The target is an HTH dtxR-type domain-containing protein from Candidatus Hadarchaeia, possibly a single domain of it.

Target sequence: MVKVTVTENEARYLKLIYRKQVEDGSLVGTTDLAKWLRVRPATATEVIQNLSRKNMLKYRPYHGVELTGKGIREARKLLRKHRILERLFFDFLKYDVRRSCAEASKIDYHASMDFINDICRAYGHPDQCPCQKTIFSDPLCEKRR

Starting binder sequence: GDERAERIDNFLRRFMRVLGFSEEEIEEKARELRELYEAAGGDADAMAKNLIVMMIEAQEIKEERNQ

Folding the sequences together gives this model.
């Protein structure tokens, strides 16, 4: 099987879909995504089709989008990176919650999981970001007693 | 006291220990961070930004050592 990598723009969609569908329990349509991400509907549809080809989600015109198990796992990795960075920015740069989220969004895709795991271990494995959302675990980041 | 500066210093040291740097390497980098802090007139915001830069540099060195 060909190894599949999401682009940075696709990662923005996966994180948003996970937050809305899994954490908030909402149905997610392409029109909603286009509106929230401030793109044309055709652009959102193209990204959703690419993610569907990568087996990250299933798309049906009248049922919206639904993350696959692979999509959920990928979104959780992306959100782990995001939420660890939020914690770092909030705690050390003294950004408020909104700014911590905005700045983390600019760089989270580019941060390696190894780097994120090193930060997590230095913190002692925090459970929540400053916004009180879950920091998902990584099997390679052992918790200490 | 400079409690924020102390927390920044402690975090740098913990992070470098996680990465496997020697105490000599950690002390050298921590000294550099403190020197920058004092040269900036005790600016803890600048110190925090320098913490981020030093963490990136340390991670890059760790990755090179693992190749």
């Amino acid at each position: 099987m060909v190894k599949v990598t999401v682009t940075e723009n696709e990662a923005r969609y996966l994180k948003l879909i996970y937050r809305k569908q899994v954490e908030d329990g909402s149905l997610v349509g392409t029109t909603d995504l286009a509106k929230w991400l401030r793109v044309r509907p055709a652009t959102a549809t193209e990204v959703i089709q690419n993610l569907s080809r990568k087996n990250m989600l299933k798309y049906r015109p009248y049922h919206g989008v639904e993350l696959t198990g692979k999509g959920i796992r990928e979104a959780r990795k992306l959100l782990r990176k995001h939420r660890i960075l939020e914690r770092l920015f909030f705690d050390f740069l003294k950004y408020d919650v909104r700014r911590s989220c905005a700045e983390a969004s600019k760089i989270d895709y580019h941060a390696s999981m190894d780097f994120i795991n090193d930060i997590c271990r230095a913190y002692g494995h925090p459970d929540q970001c400053p916004c009180q959302k879950t920091i998902f675990s990584d099997p390679l980041c052992e918790k200490r007693r | 006291g400079d409690e924020r500066a102390e927390r920044i210093d402690n975090f740098l040291r913990r992070f470098m220990r996680v990465l496997g740097f020697s105490e000599e390497e950690i002390e050298e980098k921590a000294r550099e961070l403190r020197e920058l802090y004092e040269a900036a007139g005790g600016d803890a915001d600048a110190m925090a930004k320098n913490l981020i830069v030093m963490m990136i540099e340390a991670q890059e060195i760790k990755e090179e050592r693992n190749q």

All structures and changes in binding described here are computed, and none has been checked by experiment.

The first design combines R4Y and F11L, both in helix 1 of the binder, and is predicted to bind far worse than the start. R4 had hydrogen-bonded to the backbone of target F92 and rested against K94, while F11 lay among the target's L88, F92, A122 and Y123. The variant cannot be placed reliably on the target. Tyrosine lacks arginine's flexible reach and leucine is smaller than phenylalanine, so either edit could be responsible.

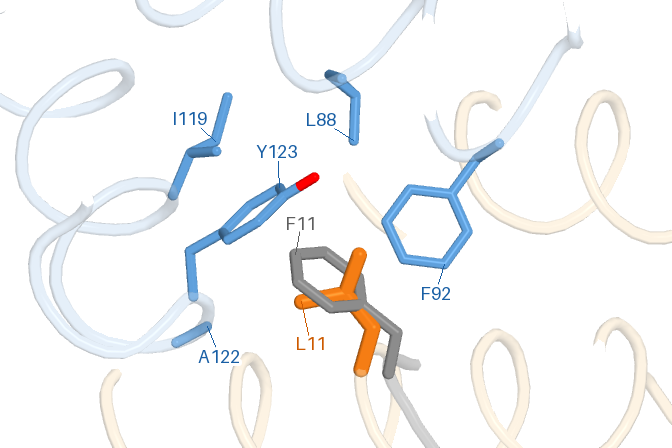
F11L beside target L88, F92, A122 and Y123, with the old side chain gray, the new one orange and target residues blue. Each close-up shows one of several predicted models, with close polar atoms joined by dashes; the text goes by what most predictions agree on, which may be fewer bonds.

With F15V, I52P and Q59K, predicted binding is much weaker, and the binding mode becomes uncertain. Binder F15 had covered target F115, D118, I119 and A122. In helix 3, I52 had touched target L88, and Q59 had met F115 and hydrogen-bonded to D118. Valine offers less nonpolar surface and proline tends to break helices, which may outweigh any attraction between the new lysine and D118.

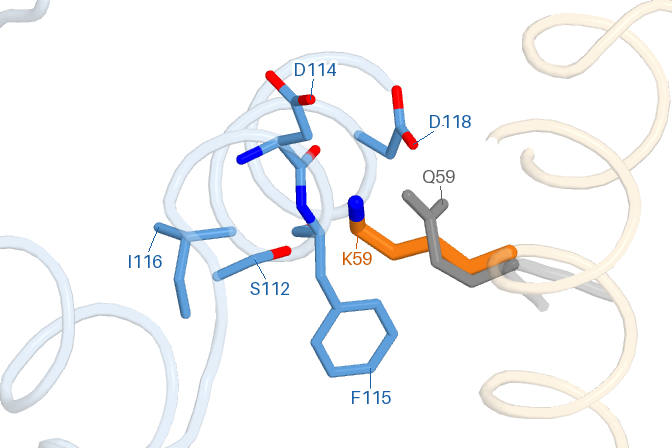
Q59K laid onto the earlier design's pose, near target D114, F115 and D118.

R14Y with L19E also scores far below the start. In helix 1, R14 had donated a hydrogen bond to the backbone of target A122, and L19 had leaned on target D118. No dependable new contacts emerge. Tyrosine may be unable to reproduce that bond, and glutamate would bring a negative charge close to an aspartate.

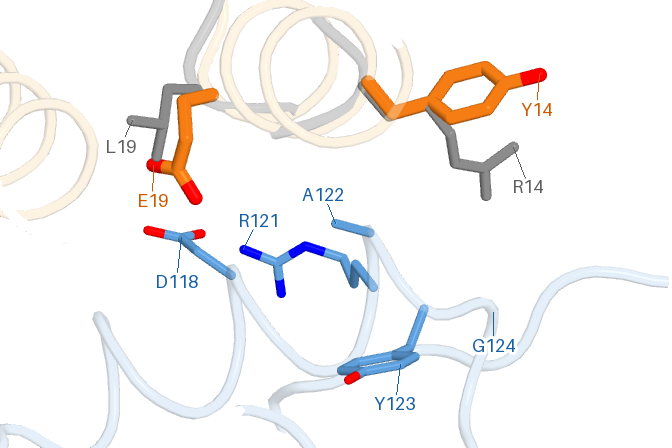
R14Y and L19E laid onto the earlier design's pose, with target D118, R121 and A122.

R7K alone gives a large predicted gain and becomes the running best. This helix 1 position only grazes target F92, whether it holds arginine or lysine, and it keeps its positive charge. The contacts do not explain the size of the gain.

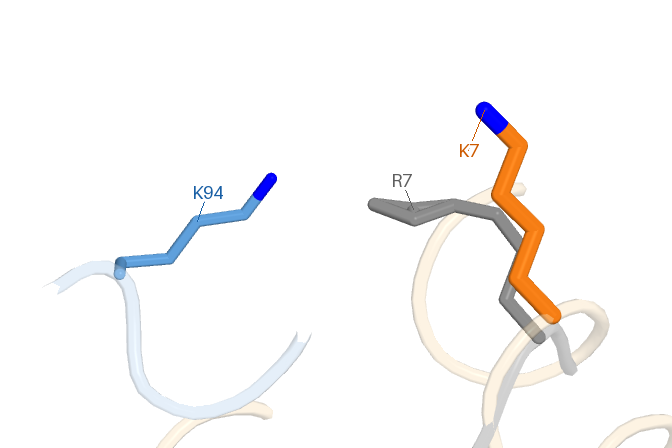
R7K shown with target K94.

Adding F11K and F15N to the R7K design brings a large predicted loss, with no well-defined complex. These binder phenylalanines, one helical turn apart, had together covered the target's L88, F92, F115, I119, A122 and Y123. A charged lysine and a small polar asparagine are probably poor partners for so nonpolar a surface, since burying either costs favorable interactions with water.

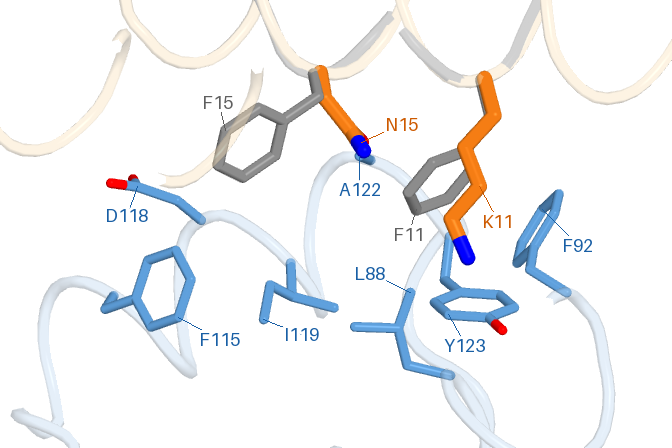
F11K and F15N laid onto the earlier design's pose, against target L88, F92, F115, I119, A122 and Y123.

The next design carries F11L as its only edit and is predicted to bind far worse than the running best. The fit against target L88, F92, A122 and Y123 gives way to an uncertain placement. Because leucine is itself hydrophobic, nonpolar character alone seems insufficient here. The size and flat face of the phenylalanine ring probably matter.

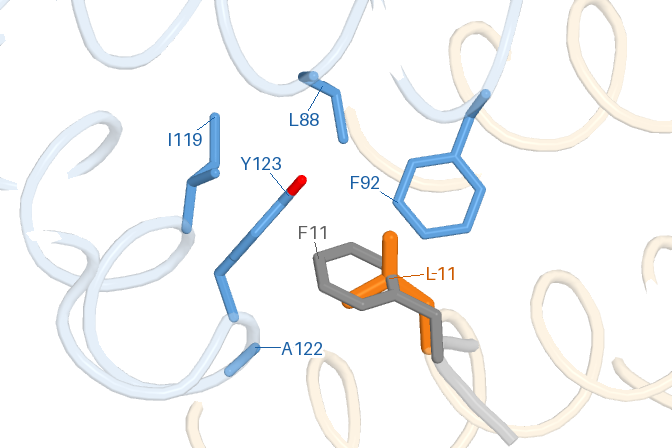
F11L among target L88, F92, I119, A122 and Y123.

For R14K with V18A, the predicted effect is strongly negative, and the binder has no trustworthy position. R14 had bonded to the backbone of target A122, and V18, a turn further along helix 1, had sat against target D118, R121 and A122. Lysine keeps the charge but has a shorter reach and different hydrogen-bonding geometry, while alanine fills less space. Either conservative change could account for the loss.

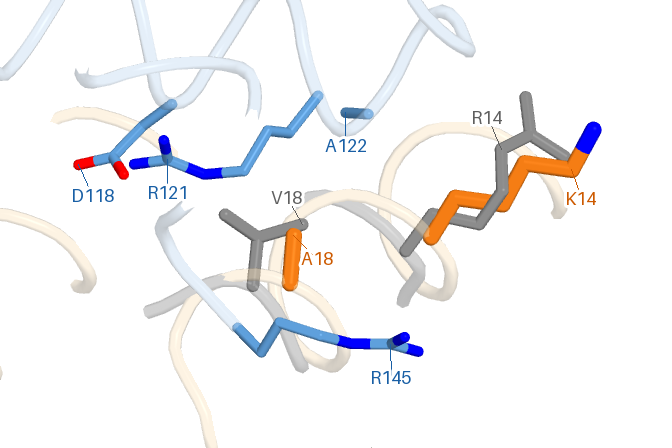
V18A and R14K near target D118, R121 and A122.

A design with F11L, V18K and K62H scores far below the running best and yields no reliable arrangement. F11L is already enough to cause a large predicted loss, so little can be learned about its companions. In principle, lysine at binder position 18 would approach target R121 with a like charge, and a mostly neutral histidine would weaken the salt bridge that K62, in helix 3, had made with target D118.

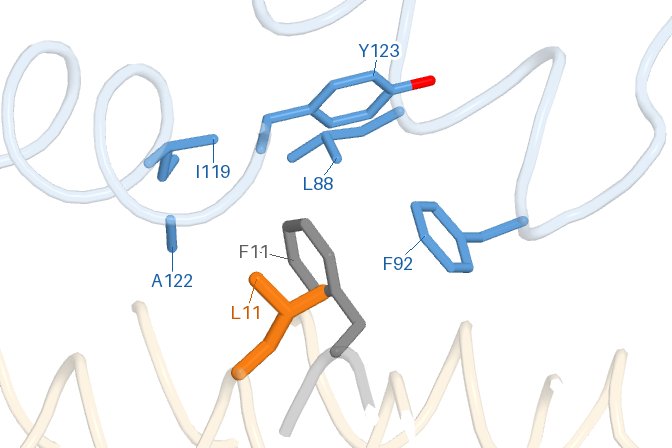
The F11L edit with target L88, F92, A122 and Y123.

Predicted binding is again much weaker with R14V and E63Y, and the new contacts cannot be assigned. Binder E63, in helix 3, had no persistent partner on the target, whereas R14 had its backbone bond to target A122. A valine side chain cannot donate a hydrogen bond, making R14V the likelier cause, although it is not tested alone.

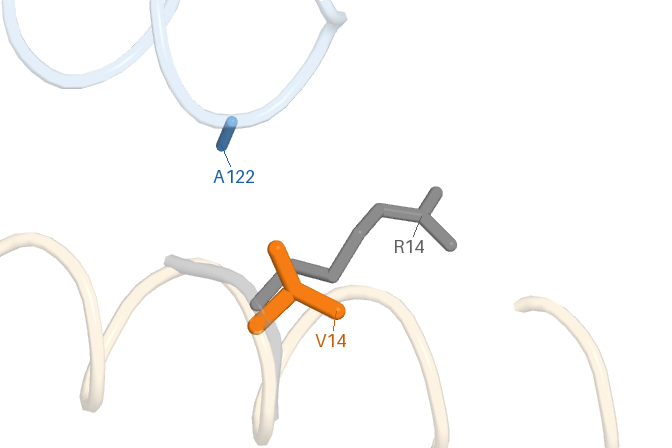
R14V next to target A122.

V18Y and Q59L together produce a large predicted loss and leave the docking unresolved. Binder V18 had fitted against target D118, R121 and A122, where a bulky tyrosine may not find room. Q59, which in the running best simply touches target F115, becomes a leucine that could in principle do the same. Crowding at position 18 is therefore a plausible but unproven explanation.

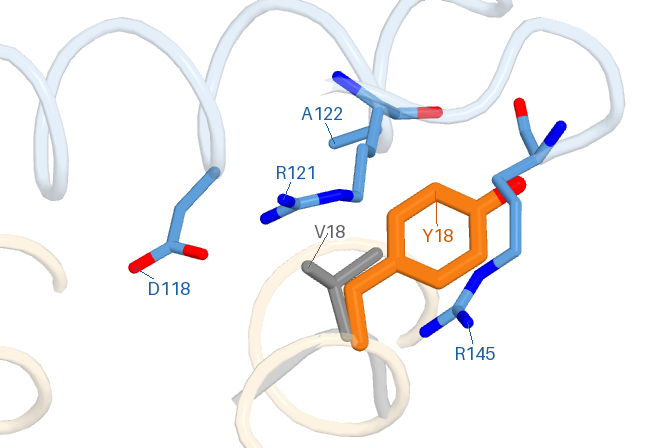
V18Y laid onto the earlier design's pose, beside target D118, R121 and A122.

The helix 3 pair L51K and I52S is predicted to bind far worse, again without a settled pose. Binder L51 had rested on target F92, and I52 on target L88 and L93. Replacing them with a charged and a small polar side chain presumably strips this hydrophobic patch of its cover, and may also loosen the binder's own fold.

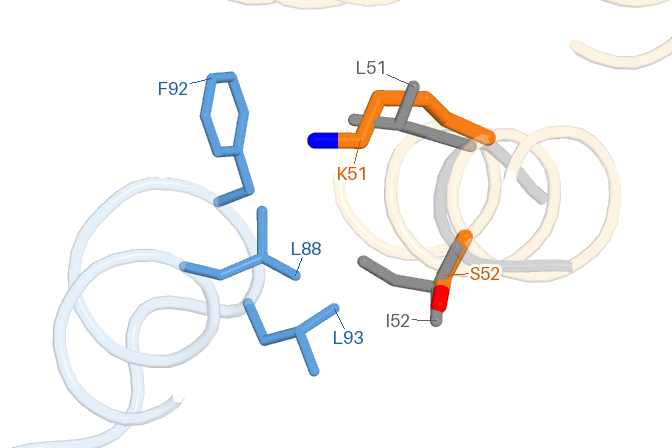
I52S and L51K laid onto the earlier design's pose, facing target L88, F92 and L93.

V18T with K62E scores far below the running best. Here the contacts can still be read. Binder T18, similar in shape to valine but more polar, keeps target D118 and R121 and loses A122. E62 gives up the salt bridge to target D118 and only brushes R144. Reversing a charge beside an aspartate is a likely penalty, though the lost A122 contact may contribute.

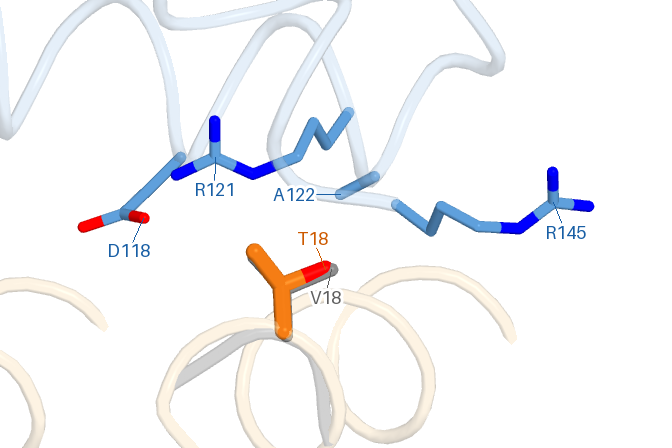
V18T with target D118, R121 and A122.

The combination of G1S, A46E and Q59H is predicted to bind better, and all three edits pass into the running best. Binder position 1, in a loop, and position 46, in helix 3, make no lasting target contact before or after. H59 keeps the glutamine's contact with target F115 and adds hydrogen bonds to the F115 backbone and to D118. A ring that can both pack and hydrogen-bond seems suited to this mixed aromatic and acidic site, but the gain belongs to the edits as a group.

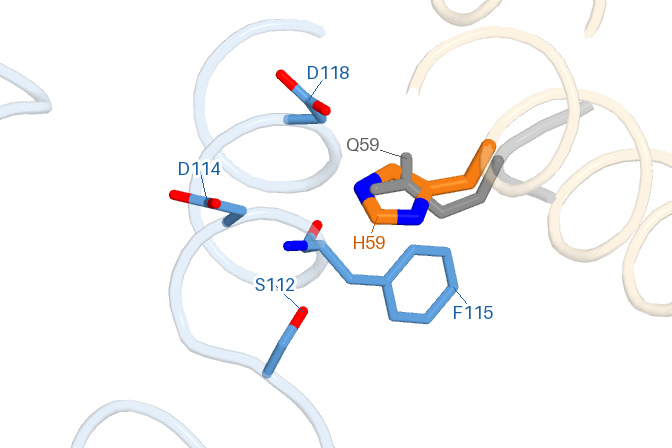
Q59H near target S112, D114, F115 and D118.

H59Q, made together with E60K, has a strongly negative predicted effect. The restored glutamine still touches target F115 but lacks the histidine's hydrogen bonds to F115 and D118. Binder position 60 has no steady partner in either form. This supports a role for H59, although the charge reversal next door could act indirectly, for example on helix 3 itself.

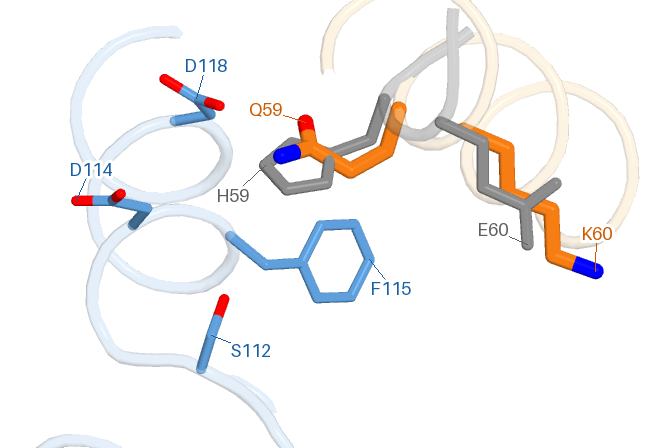
H59Q and E60K with target D114, F115 and D118.

With R4E, F11Y and A48K, predicted binding is far weaker and no convincing complex forms. Glutamate cannot donate the hydrogen bond that binder R4 made to the backbone of target F92. Tyrosine keeps the ring of F11 but adds a hydroxyl in the largely nonpolar site by target L88 and F92. In helix 3, a long charged lysine replaces an alanine that lightly touched target F92 and L93. Any of these could be costly.

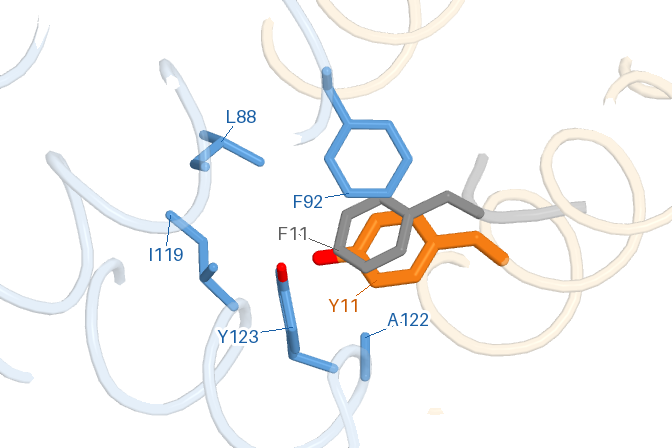
F11Y among target L88, F92, A122 and Y123.

L19V with E63Q yields a predicted gain, and both edits join the running best. Binder V19 lies against target D118 just as leucine did, while Q63 loses the glutamate's faint contact with target S112. Removing a negative charge from a helix that faces target D114 and D118 might help, but the contacts offer no clear explanation.

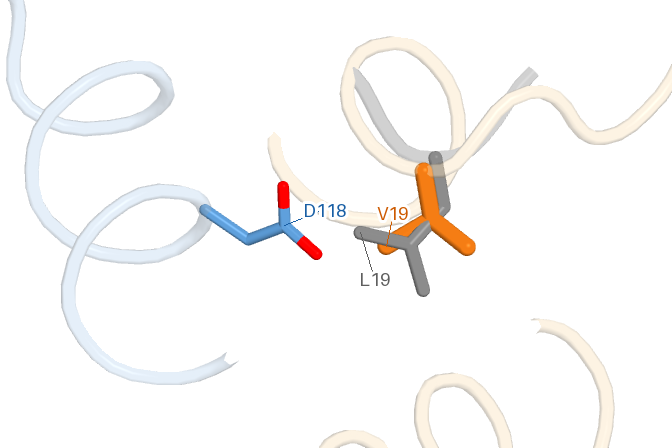
L19V beside target D118.

F11E with V19L is predicted to bind far worse, and the binder's placement is once more undetermined. Leucine at binder position 19, where valine touches target D118, was compatible with a defined interface in earlier designs. Suspicion therefore falls on F11E, which would put a carboxylate where the ring met target L88, F92, A122 and Y123.

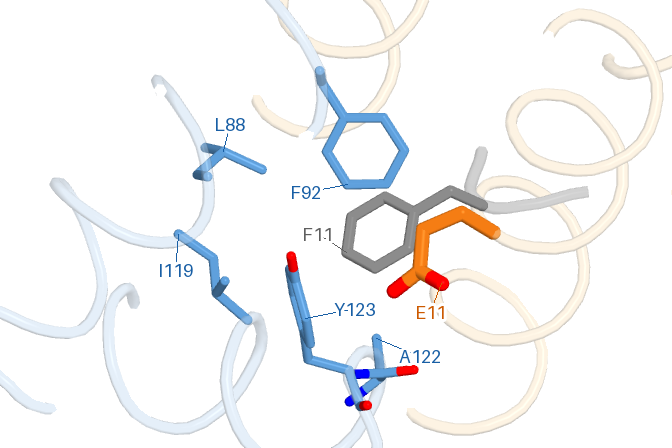
F11E with target L88, F92, I119, A122 and Y123.

The best design overall carries G1S, R7K, L19V, A46E, Q59H and E63Q, and scores far above the start, with a confidently modelled interface.

Its sequence is: SDERAEKIDNFLRRFMRVVGFSEEEIEEKARELRELYEAAGGDADEMAKNLIVMMIEAHEIKQERNQ

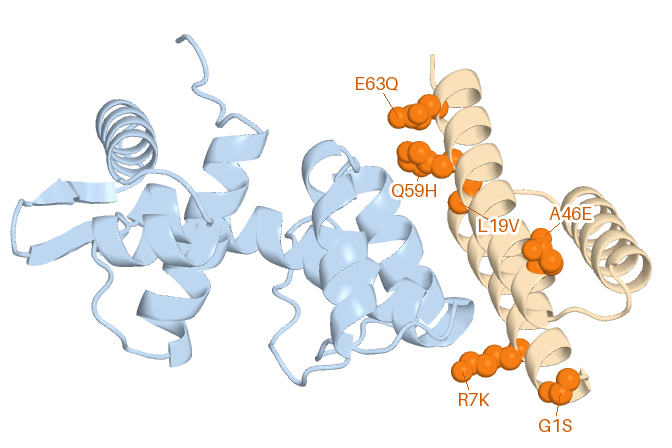
The whole final complex, with the target pale blue, the binder pale orange and side chains that differ from the start as orange spheres.

Against this target, the predictions favor a nonpolar core presented by helices 1 and 3. Binder F11 and F15, supported by I8, L51, I52 and M55, cover the target surface formed by L88, F92, L93, F115, I119, A122 and Y123. The evidence is firmest for phenylalanine at position 11, where even leucine alone brings a large predicted loss. Valine is favored at 18, and at 19 as part of a pair with Q63.

Around that core, the predictions favor binder arginines at 4 and 14, which hydrogen-bond to the target backbone at F92 and A122, and a lysine at 62, which ends up forming salt bridges with target D114 and D118. They also favor histidine at 59, although in the best design it rests against target D114 and F115 without its earlier hydrogen bonds. Lysine is preferred to arginine at binder position 7 for reasons that remain unclear, as it finishes against target F92 but close to the like charge of K94. The changes to avoid, mostly inferred from combined edits, are smaller or polar side chains in the core, proline within helix 3, loss of the arginines that bond to the target backbone, and acidic residues facing target D118.